# Shaping a minibinder against an aliphatic amidase regulator

The target, an aliphatic amidase regulator from Burkholderiaceae: MTRSPHTPQSLQEIRSLRIAVVHPPDQDRVELLEHLKRIGCKVQVCWPDLDVELDAIDLVIMSVTPQTAAYHHAWLGDKNAPPIIPVVTYENPVVIEAVMQLNAFSVIPSPVRSFGVLTAIAVTLAQNKKHKSLQKFIHRAEQKAARQRTIELAKSIIMKTQHLSDDEAYQVLCLQARDNHALIETVADEIVKSGSIRH

The starting minibinder, 83 residues long: SLLEKLSDLMIDILRNSDKYSEEEFKETIKQLREFKKEVEEELKTNPKAPPQYRLNLRNAREGIKEFIKLLKKQLKELRKKNS

Here is the predicted structure of the unmutated complex.
Amino acid sequence: MTRSPHTPQSLQEIRSLRIAVVHPPDQDRVELLEHLKRIGCKVQVCWPDLDVELDAIDLVIMSVTPQTAAYHHAWLGDKNAPPIIPVVTYENPVVIEAVMQLNAFSVIPSPVRSFGVLTAIAVTLAQNKKHKSLQKFIHRAEQKAARQRTIELAKSIIMKTQHLSDDEAYQVLCLQARDNHALIETVADEIVKSGSIRH
Amino acid sequence: SLLEKLSDLMIDILRNSDKYSEEEFKETIKQLREFKKEVEEELKTNPKAPPQYRLNLRNAREGIKEFIKLLKKQLKELRKKNS
Repeated sequence: MTRSPHTPQSLQEIRSLRIAVVHPPDQDRVELLEHLKRIGCKVQVCWPDLDVELDAIDLVIMSVTPQTAAYHHAWLGDKNAPPIIPVVTYENPVVIEAVMQLNAFSVIPSPVRSFGVLTAIAVTLAQNKKHKSLQKFIHRAEQKAARQRTIELAKSIIMKTQHLSDDEAYQVLCLQARDNHALIETVADEIVKSGSIRH
Repeated sequence: SLLEKLSDLMIDILRNSDKYSEEEFKETIKQLREFKKEVEEELKTNPKAPPQYRLNLRNAREGIKEFIKLLKKQLKELRKKNS
């Protein structure tokens, strides 16, 4: 694993992308598939919805028109959903609203052109990697804070029930974690849930 | 066209940048900067152009920025390896 999310390997990764194209059979789809083939991406065409597993694809390129905006895509709420690049025009308020609700990092304007495809993919991948890294950092920080709060609560219970000091209560937690071959936060969580120490 | 020439350069970068010399990185970054200036000038001088065309130009500008960023990182790694 590289130390930088924006290394040269990221540029080479564009050629190996597994892309699902959710697009009606029109001239824009023809152009899109031709341009993706030139880049070297692995492309699967789906219509009117994805018919592949989410973990088998890296990116969705999806038609957003007034007609397609009404389609309900159950996978959009999935935590494993890949990033989405809408294919759009900006001339319709329904389309604009649908695009805004997708939280896309870039769009491909109709009529589809090679440079529109390339630039949208590059921007989306760079921003999606950055976004996922930040989300993971925030999640870890929240988990660390939650673990500390749980440990403090467990110590409070031990201090009250066994008439121990803060340091003594912490030592009890550590001993129980050791004896159970468990993480201290797991033991603390059990104590908080039960209101007492178990062996 | 400007955007077609940019597309051809970007495809070349995707296919070949893992084999670029330091000089090729520098020349390619210079070419991308020149394309960026041309795109920015086109946006400035054509405020009434069709919305789709202007969107393509803005996407091209942002795409160029990302390619330059990635090429600069690759060049830095090459220089570290050679130092």

The site spans helices and loops. Binder helix 1 lies against target L11, I14, R15, R38, F115 and L118, while helix 3 runs from target V107 and P109 past A122 and V123 to L11. All the structures and binding changes we discuss are computed predictions, not measurements.

## Helix 3 and its surroundings

Give me a call on F to W at binder position 67: keep, cut, or indifferent?

Prediction: cut; binding worsens. Binder F67 rests against target L11 and A122, and tryptophan keeps both while adding L118. The contacts alone don't explain the loss, though the larger ring may fit awkwardly.

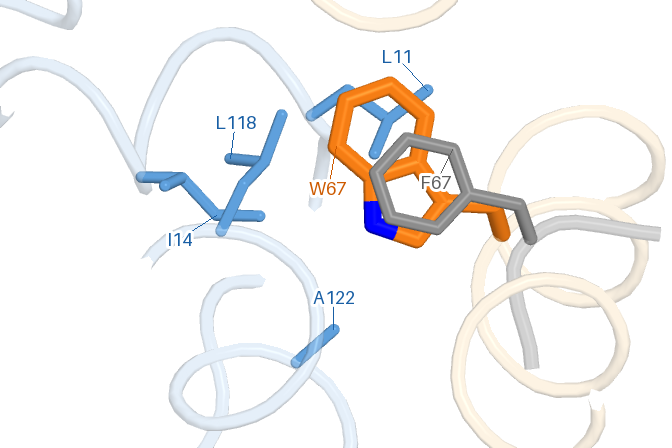
F to W at position 67 (old side chain gray, new orange), with target L11, I14, L118 and A122 in blue. Throughout, dashed lines are the polar contacts of just the one model drawn; the discussion ignores those that don't recur across predictions.

Does N to Q at position 59 strengthen the binder's hold?

Prediction: no, binding gets weaker. Both amides hydrogen-bond to the backbone of target V107, and glutamine also reaches P109, so no lost contact accounts for this.

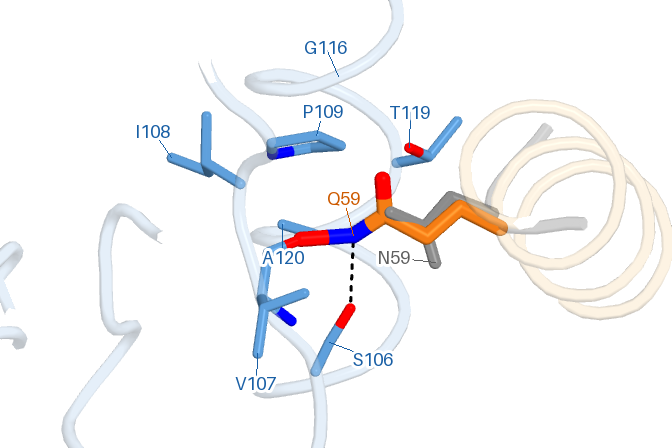
N to Q at position 59, near target V107 and P109.

Does P to I at position 51 favour binding or disfavour it?

Prediction: it favours binding, and this becomes the running best. Proline has no lasting partner, whereas isoleucine meets target Y90, plausibly covering nonpolar ring surface. Elsewhere, binder N59 gains a hydrogen bond to target S106, and binder S7 loses one to target S114.

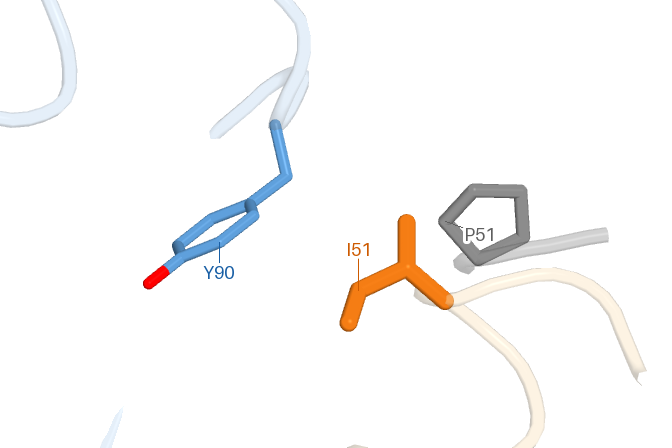
P to I at position 51, beside target Y90.

Judge I to L at position 11 with F to I at position 67: does binding drop?

Prediction: yes, sharply. Either residue at binder position 11 contacts target R38. Binder F67, however, sits against target L11, L118 and A122, while isoleucine only grazes L11 and A122. That suggests unfilled space, though this design cannot separate the mutations.

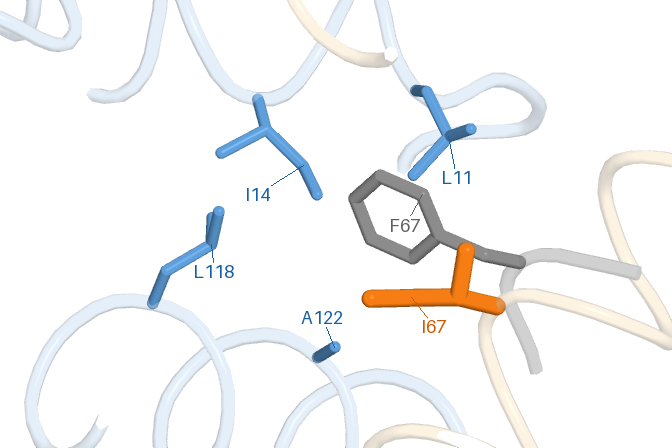
F to I at position 67, near target L11, L118 and A122.

Were the binder to carry E to I at position 66, how would it fare?

Prediction: likely better than the running best, so we carry it forward. Glutamate contacts target A126, while isoleucine covers A122, V123 and A126. This nonpolar patch probably suits a hydrocarbon better than a charge.

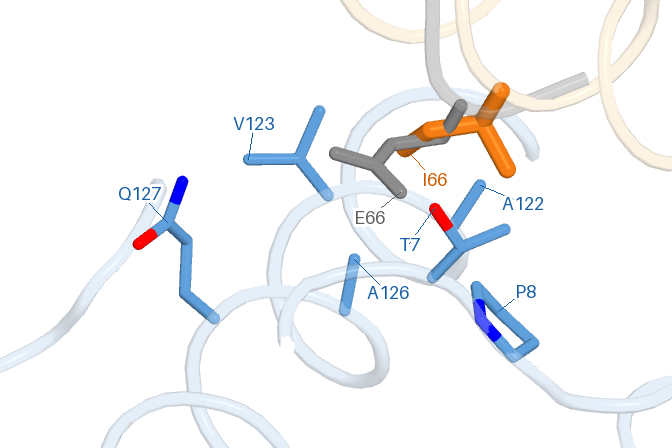
E to I at position 66, facing target A122, V123 and A126.

Keep, cut, or indifferent: what is your call on F to L at position 67?

Prediction: cut; binding worsens greatly. Phenylalanine nestles among target L11, I14 and L118, and with leucine the binder cannot be placed reliably. Being hydrophobic is apparently not enough here.

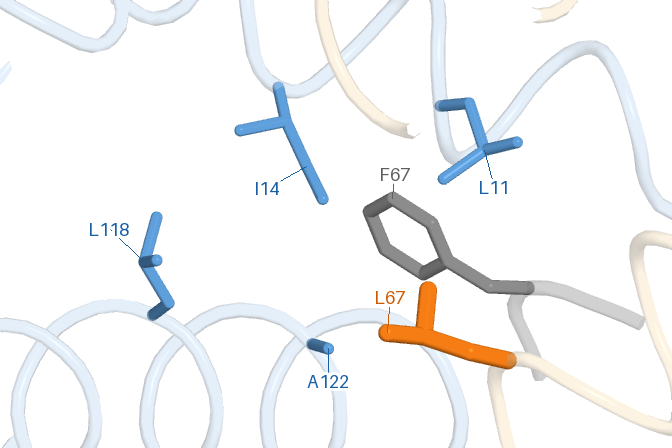
F to L at position 67, near target L11, I14 and L118.

Do A to Y at position 60 and G to E at position 63 strengthen the hold?

Prediction: no, binding gets far weaker. Both original residues brush target T119, and the variant has no dependable bound arrangement. Crowding or a buried charge could be responsible.

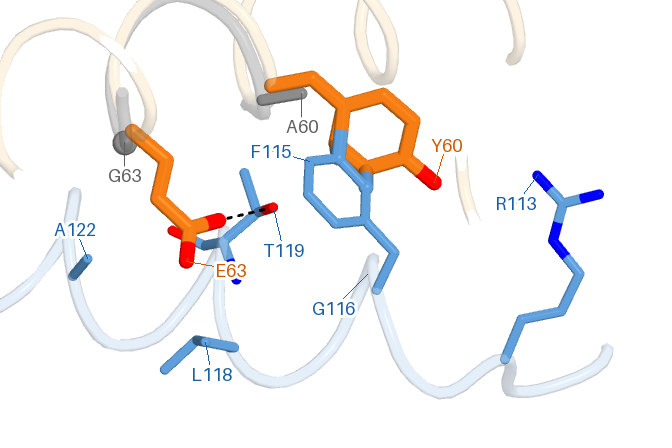
A to Y at position 60 and G to E at position 63, near target F115 and T119.

Does N to H at position 59, with K to T at position 69, favour binding or disfavour it?

Prediction: it strongly disfavours binding. Histidine gives up hydrogen bonds to target S106 and the V107 backbone. Threonine loses lysine's hydrogen bond to target S4 and its contact with T7. Either loss could matter.

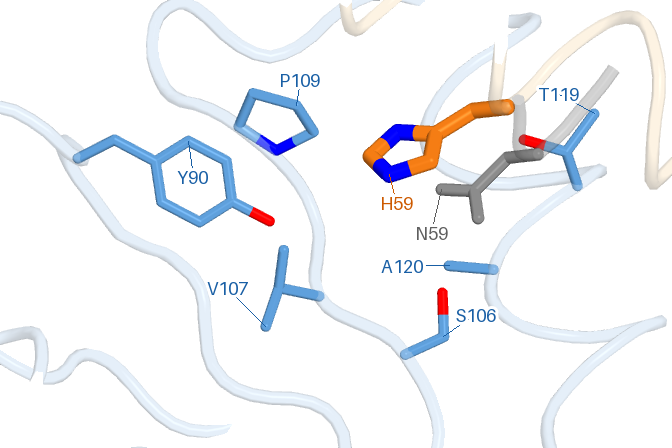
N to H at position 59, near target S106, V107 and T119.

## Helix 1 and its surroundings

Judge L to R at position 3, L to A at position 14 and L to A at position 70: does binding drop?

Prediction: yes, it drops. Binder L14 reaches target L11, I14, R15, I39 and L118, whereas alanine merely skims the surface. Binder R3 keeps target F115 but brings its positive charge near target R113. Binder A70 keeps target L11 and loses S10. Lost packing and repulsion may both contribute.

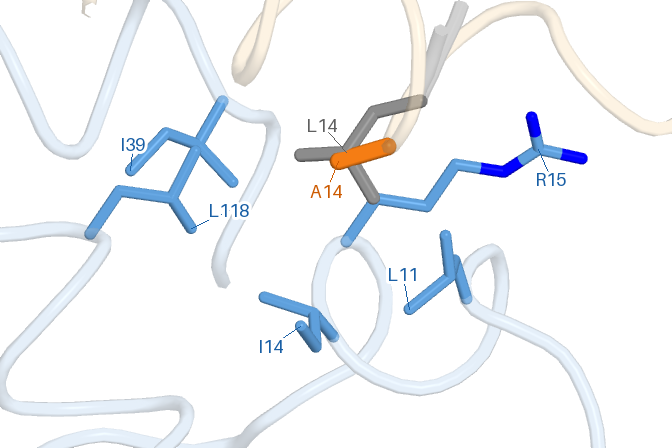
L to A at position 14, among target L11, I14, R15, I39 and L118.

With R to Q at position 15, how would the binder fare?

Prediction: likely on par with the running best, which stays. Glutamine loses some packing against target R38 but preserves the hydrogen bond to its backbone, suggesting that the binder's charge here is dispensable.

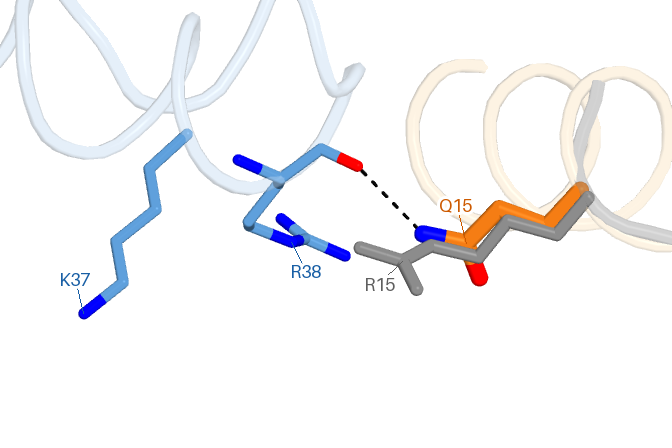
R to Q at position 15, beside target K37 and R38.

What is your call on R to Y at position 15 plus Q to G at position 52?

Prediction: keep; binding improves, giving a new running best. Tyrosine retains the bond to the target R38 backbone and lies against target R15, a pairing that suits an aromatic ring. Glycine gives up most contact with target P109. Tyrosine looks the likelier contributor, but neither is tested alone.

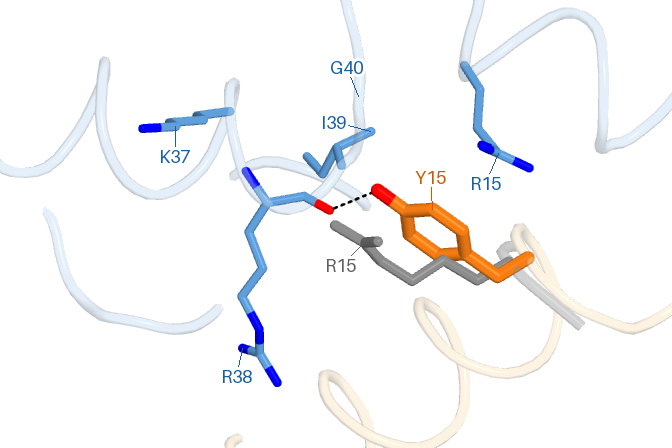
R to Y at position 15, near target R15, R38 and I39.

Do S to D at position 7, L to T at position 55 and G to A at position 63 strengthen the hold?

Prediction: yes, binding strengthens, and all three join the running best. Aspartate trades a hydrogen bond to the target S114 backbone for one to H35 and a salt bridge with R38. Threonine replaces leucine's packing against target Y90 with a hydrogen bond and contacts P109. Alanine settles against target T119, where glycine offers no side chain. The gain belongs to the group, and comes despite binder N59 losing its bond to target S106.

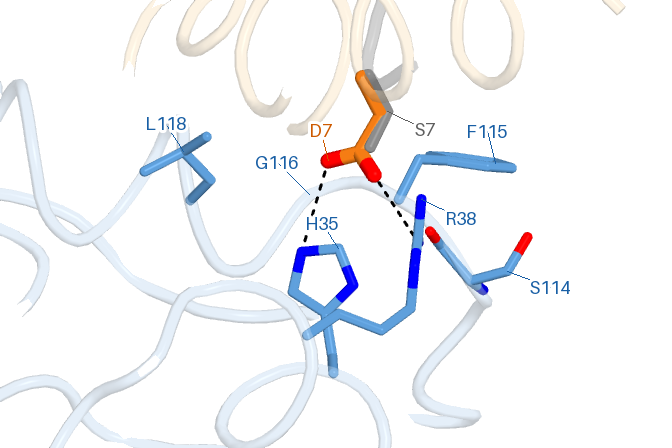
S to D at position 7, near target H35, R38 and F115.

Does D to E at position 18 favour binding or disfavour it?

Prediction: neither, it seems, so aspartate stays. A glancing contact with target Q12 gives way to a salt bridge with target R15. Perhaps competing water leaves that pair little net benefit.

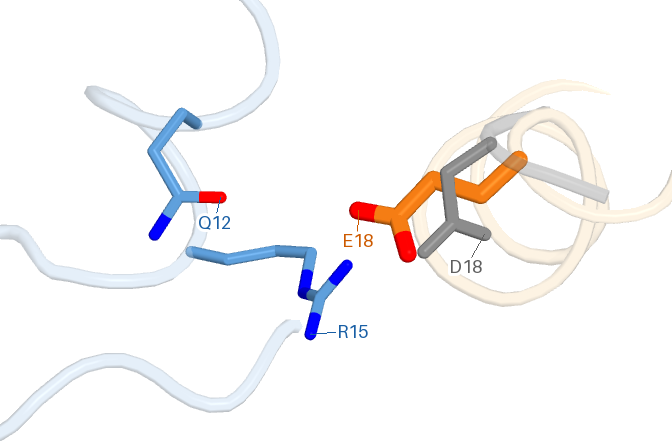
D to E at position 18, near target Q12 and R15.

## Around the target's T119 to A126 helix

Judge K to R at position 44 with I to V at position 66: does binding drop?

Prediction: no, it holds steady, and the running best stands. Neither residue at binder position 44 engages the target. Valine loses target V123 but keeps A126, so a smaller nonpolar group may suffice.

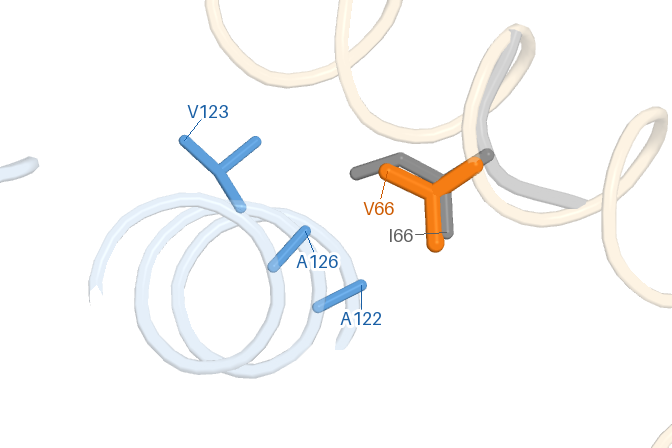
I to V at position 66, facing target A122, V123 and A126.

Were the binder to carry N to Y at position 59, how would it fare?

Prediction: likely level with the running best, so asparagine stays. Tyrosine keeps the bond to the target V107 backbone and exchanges packing against T119 for S106, V107 and V123. Size alone therefore cannot explain glutamine's earlier setback.

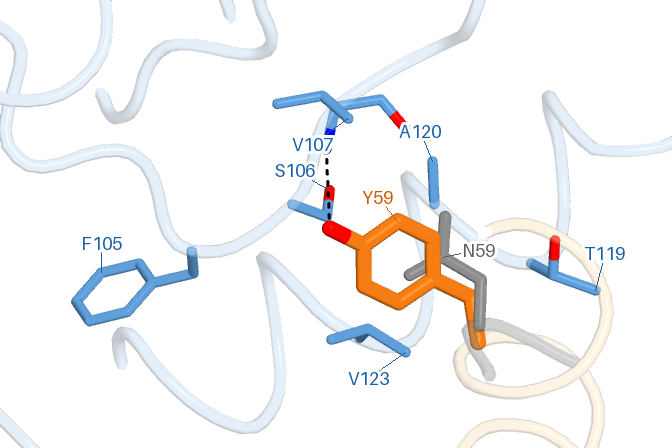
N to Y at position 59, near target S106, V107 and V123.

Give me a call on E to R at position 62: keep, cut, or indifferent?

Prediction: indifferent; binding is flat, and glutamate stays. Arginine fits more closely against target V123 and hydrogen-bonds to the F105 backbone, while binder N59 loses target T119. These changes may cancel.

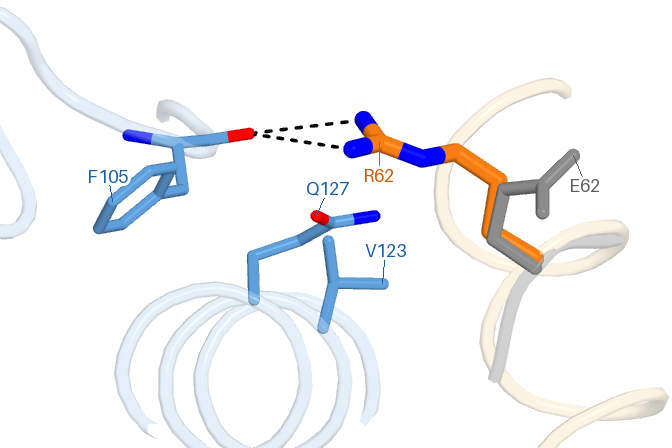
E to R at position 62, near target F105, V123 and Q127.

Do L to Y at position 3, G to E at position 52 and F to V at position 67 strengthen the hold?

Prediction: no, binding gets much weaker. Tyrosine keeps target F115 and glutamate meets P109, but valine retains only target L11, losing L118. Binder E4 also loses target S114 and F115. Earlier designs make the missing ring a suspect, though it is not isolated here.

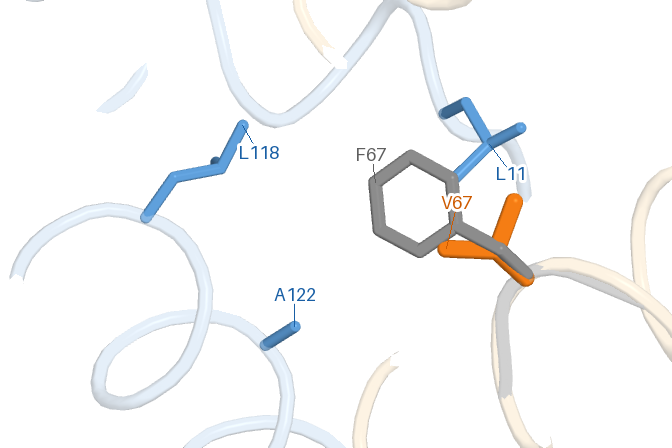
F to V at position 67, near target L11, L118 and A122.

Do N to Y at position 59, A to Q at position 63 and K to H at position 73 favour binding or disfavour it?

Prediction: they disfavour it heavily. No trustworthy placement emerges, so there are no new contacts to read. Tyrosine alone is tolerated and binder K73 hardly reaches target Q9, which points tentatively to glutamine overfilling alanine's place against target T119.

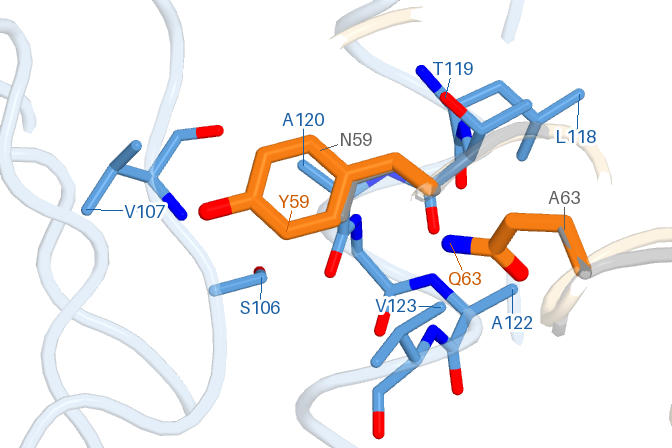
N to Y at position 59 and A to Q at position 63, laid onto the earlier design's pose near target V107, T119 and V123.

## The whole interface

The best design, predicted to bind far better than the start, carries D7, Y15, I51, G52, T55, A63 and I66: SLLEKLDDLMIDILYNSDKYSEEEFKETIKQLREFKKEVEEELKTNPKAPIGYRTNLRNAREAIKIFIKLLKKQLKELRKKNS

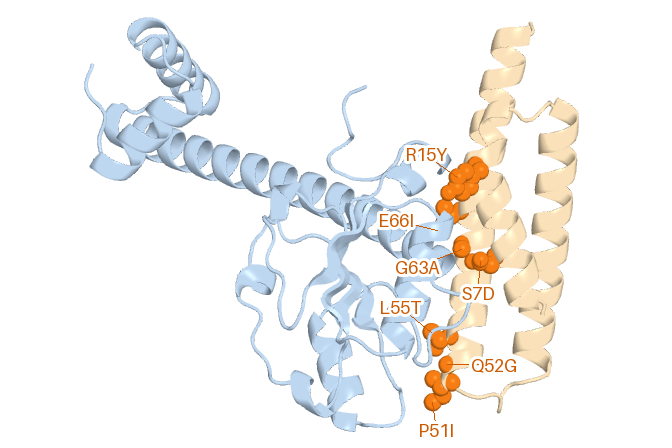
The final complex, with the target pale blue, the binder pale orange and side chains that differ from the start as orange spheres.

So what does this target want? The predictions favour a nonpolar centre, with binder L14 and F67 against target L11 and L118. They also favour branched nonpolar residues at binder position 51, beside target Y90, and position 66, beside target V123 and A126.

Around that centre, they favour a residue at binder position 59 that hydrogen-bonds to the target V107 backbone: asparagine or tyrosine serves, though glutamine does not. Supported only in combination are aspartate at 7 facing target H35 and R38, tyrosine at 15 against target R15, glycine at 52, threonine at 55 bonding to target Y90, and alanine at 63.

The predictions argue against replacing binder F67 and, less directly, against shrinking L14, putting bulky residues at 60 and 63, or placing positive charge near target R113. Extra contacts alone do not guarantee stronger predicted binding.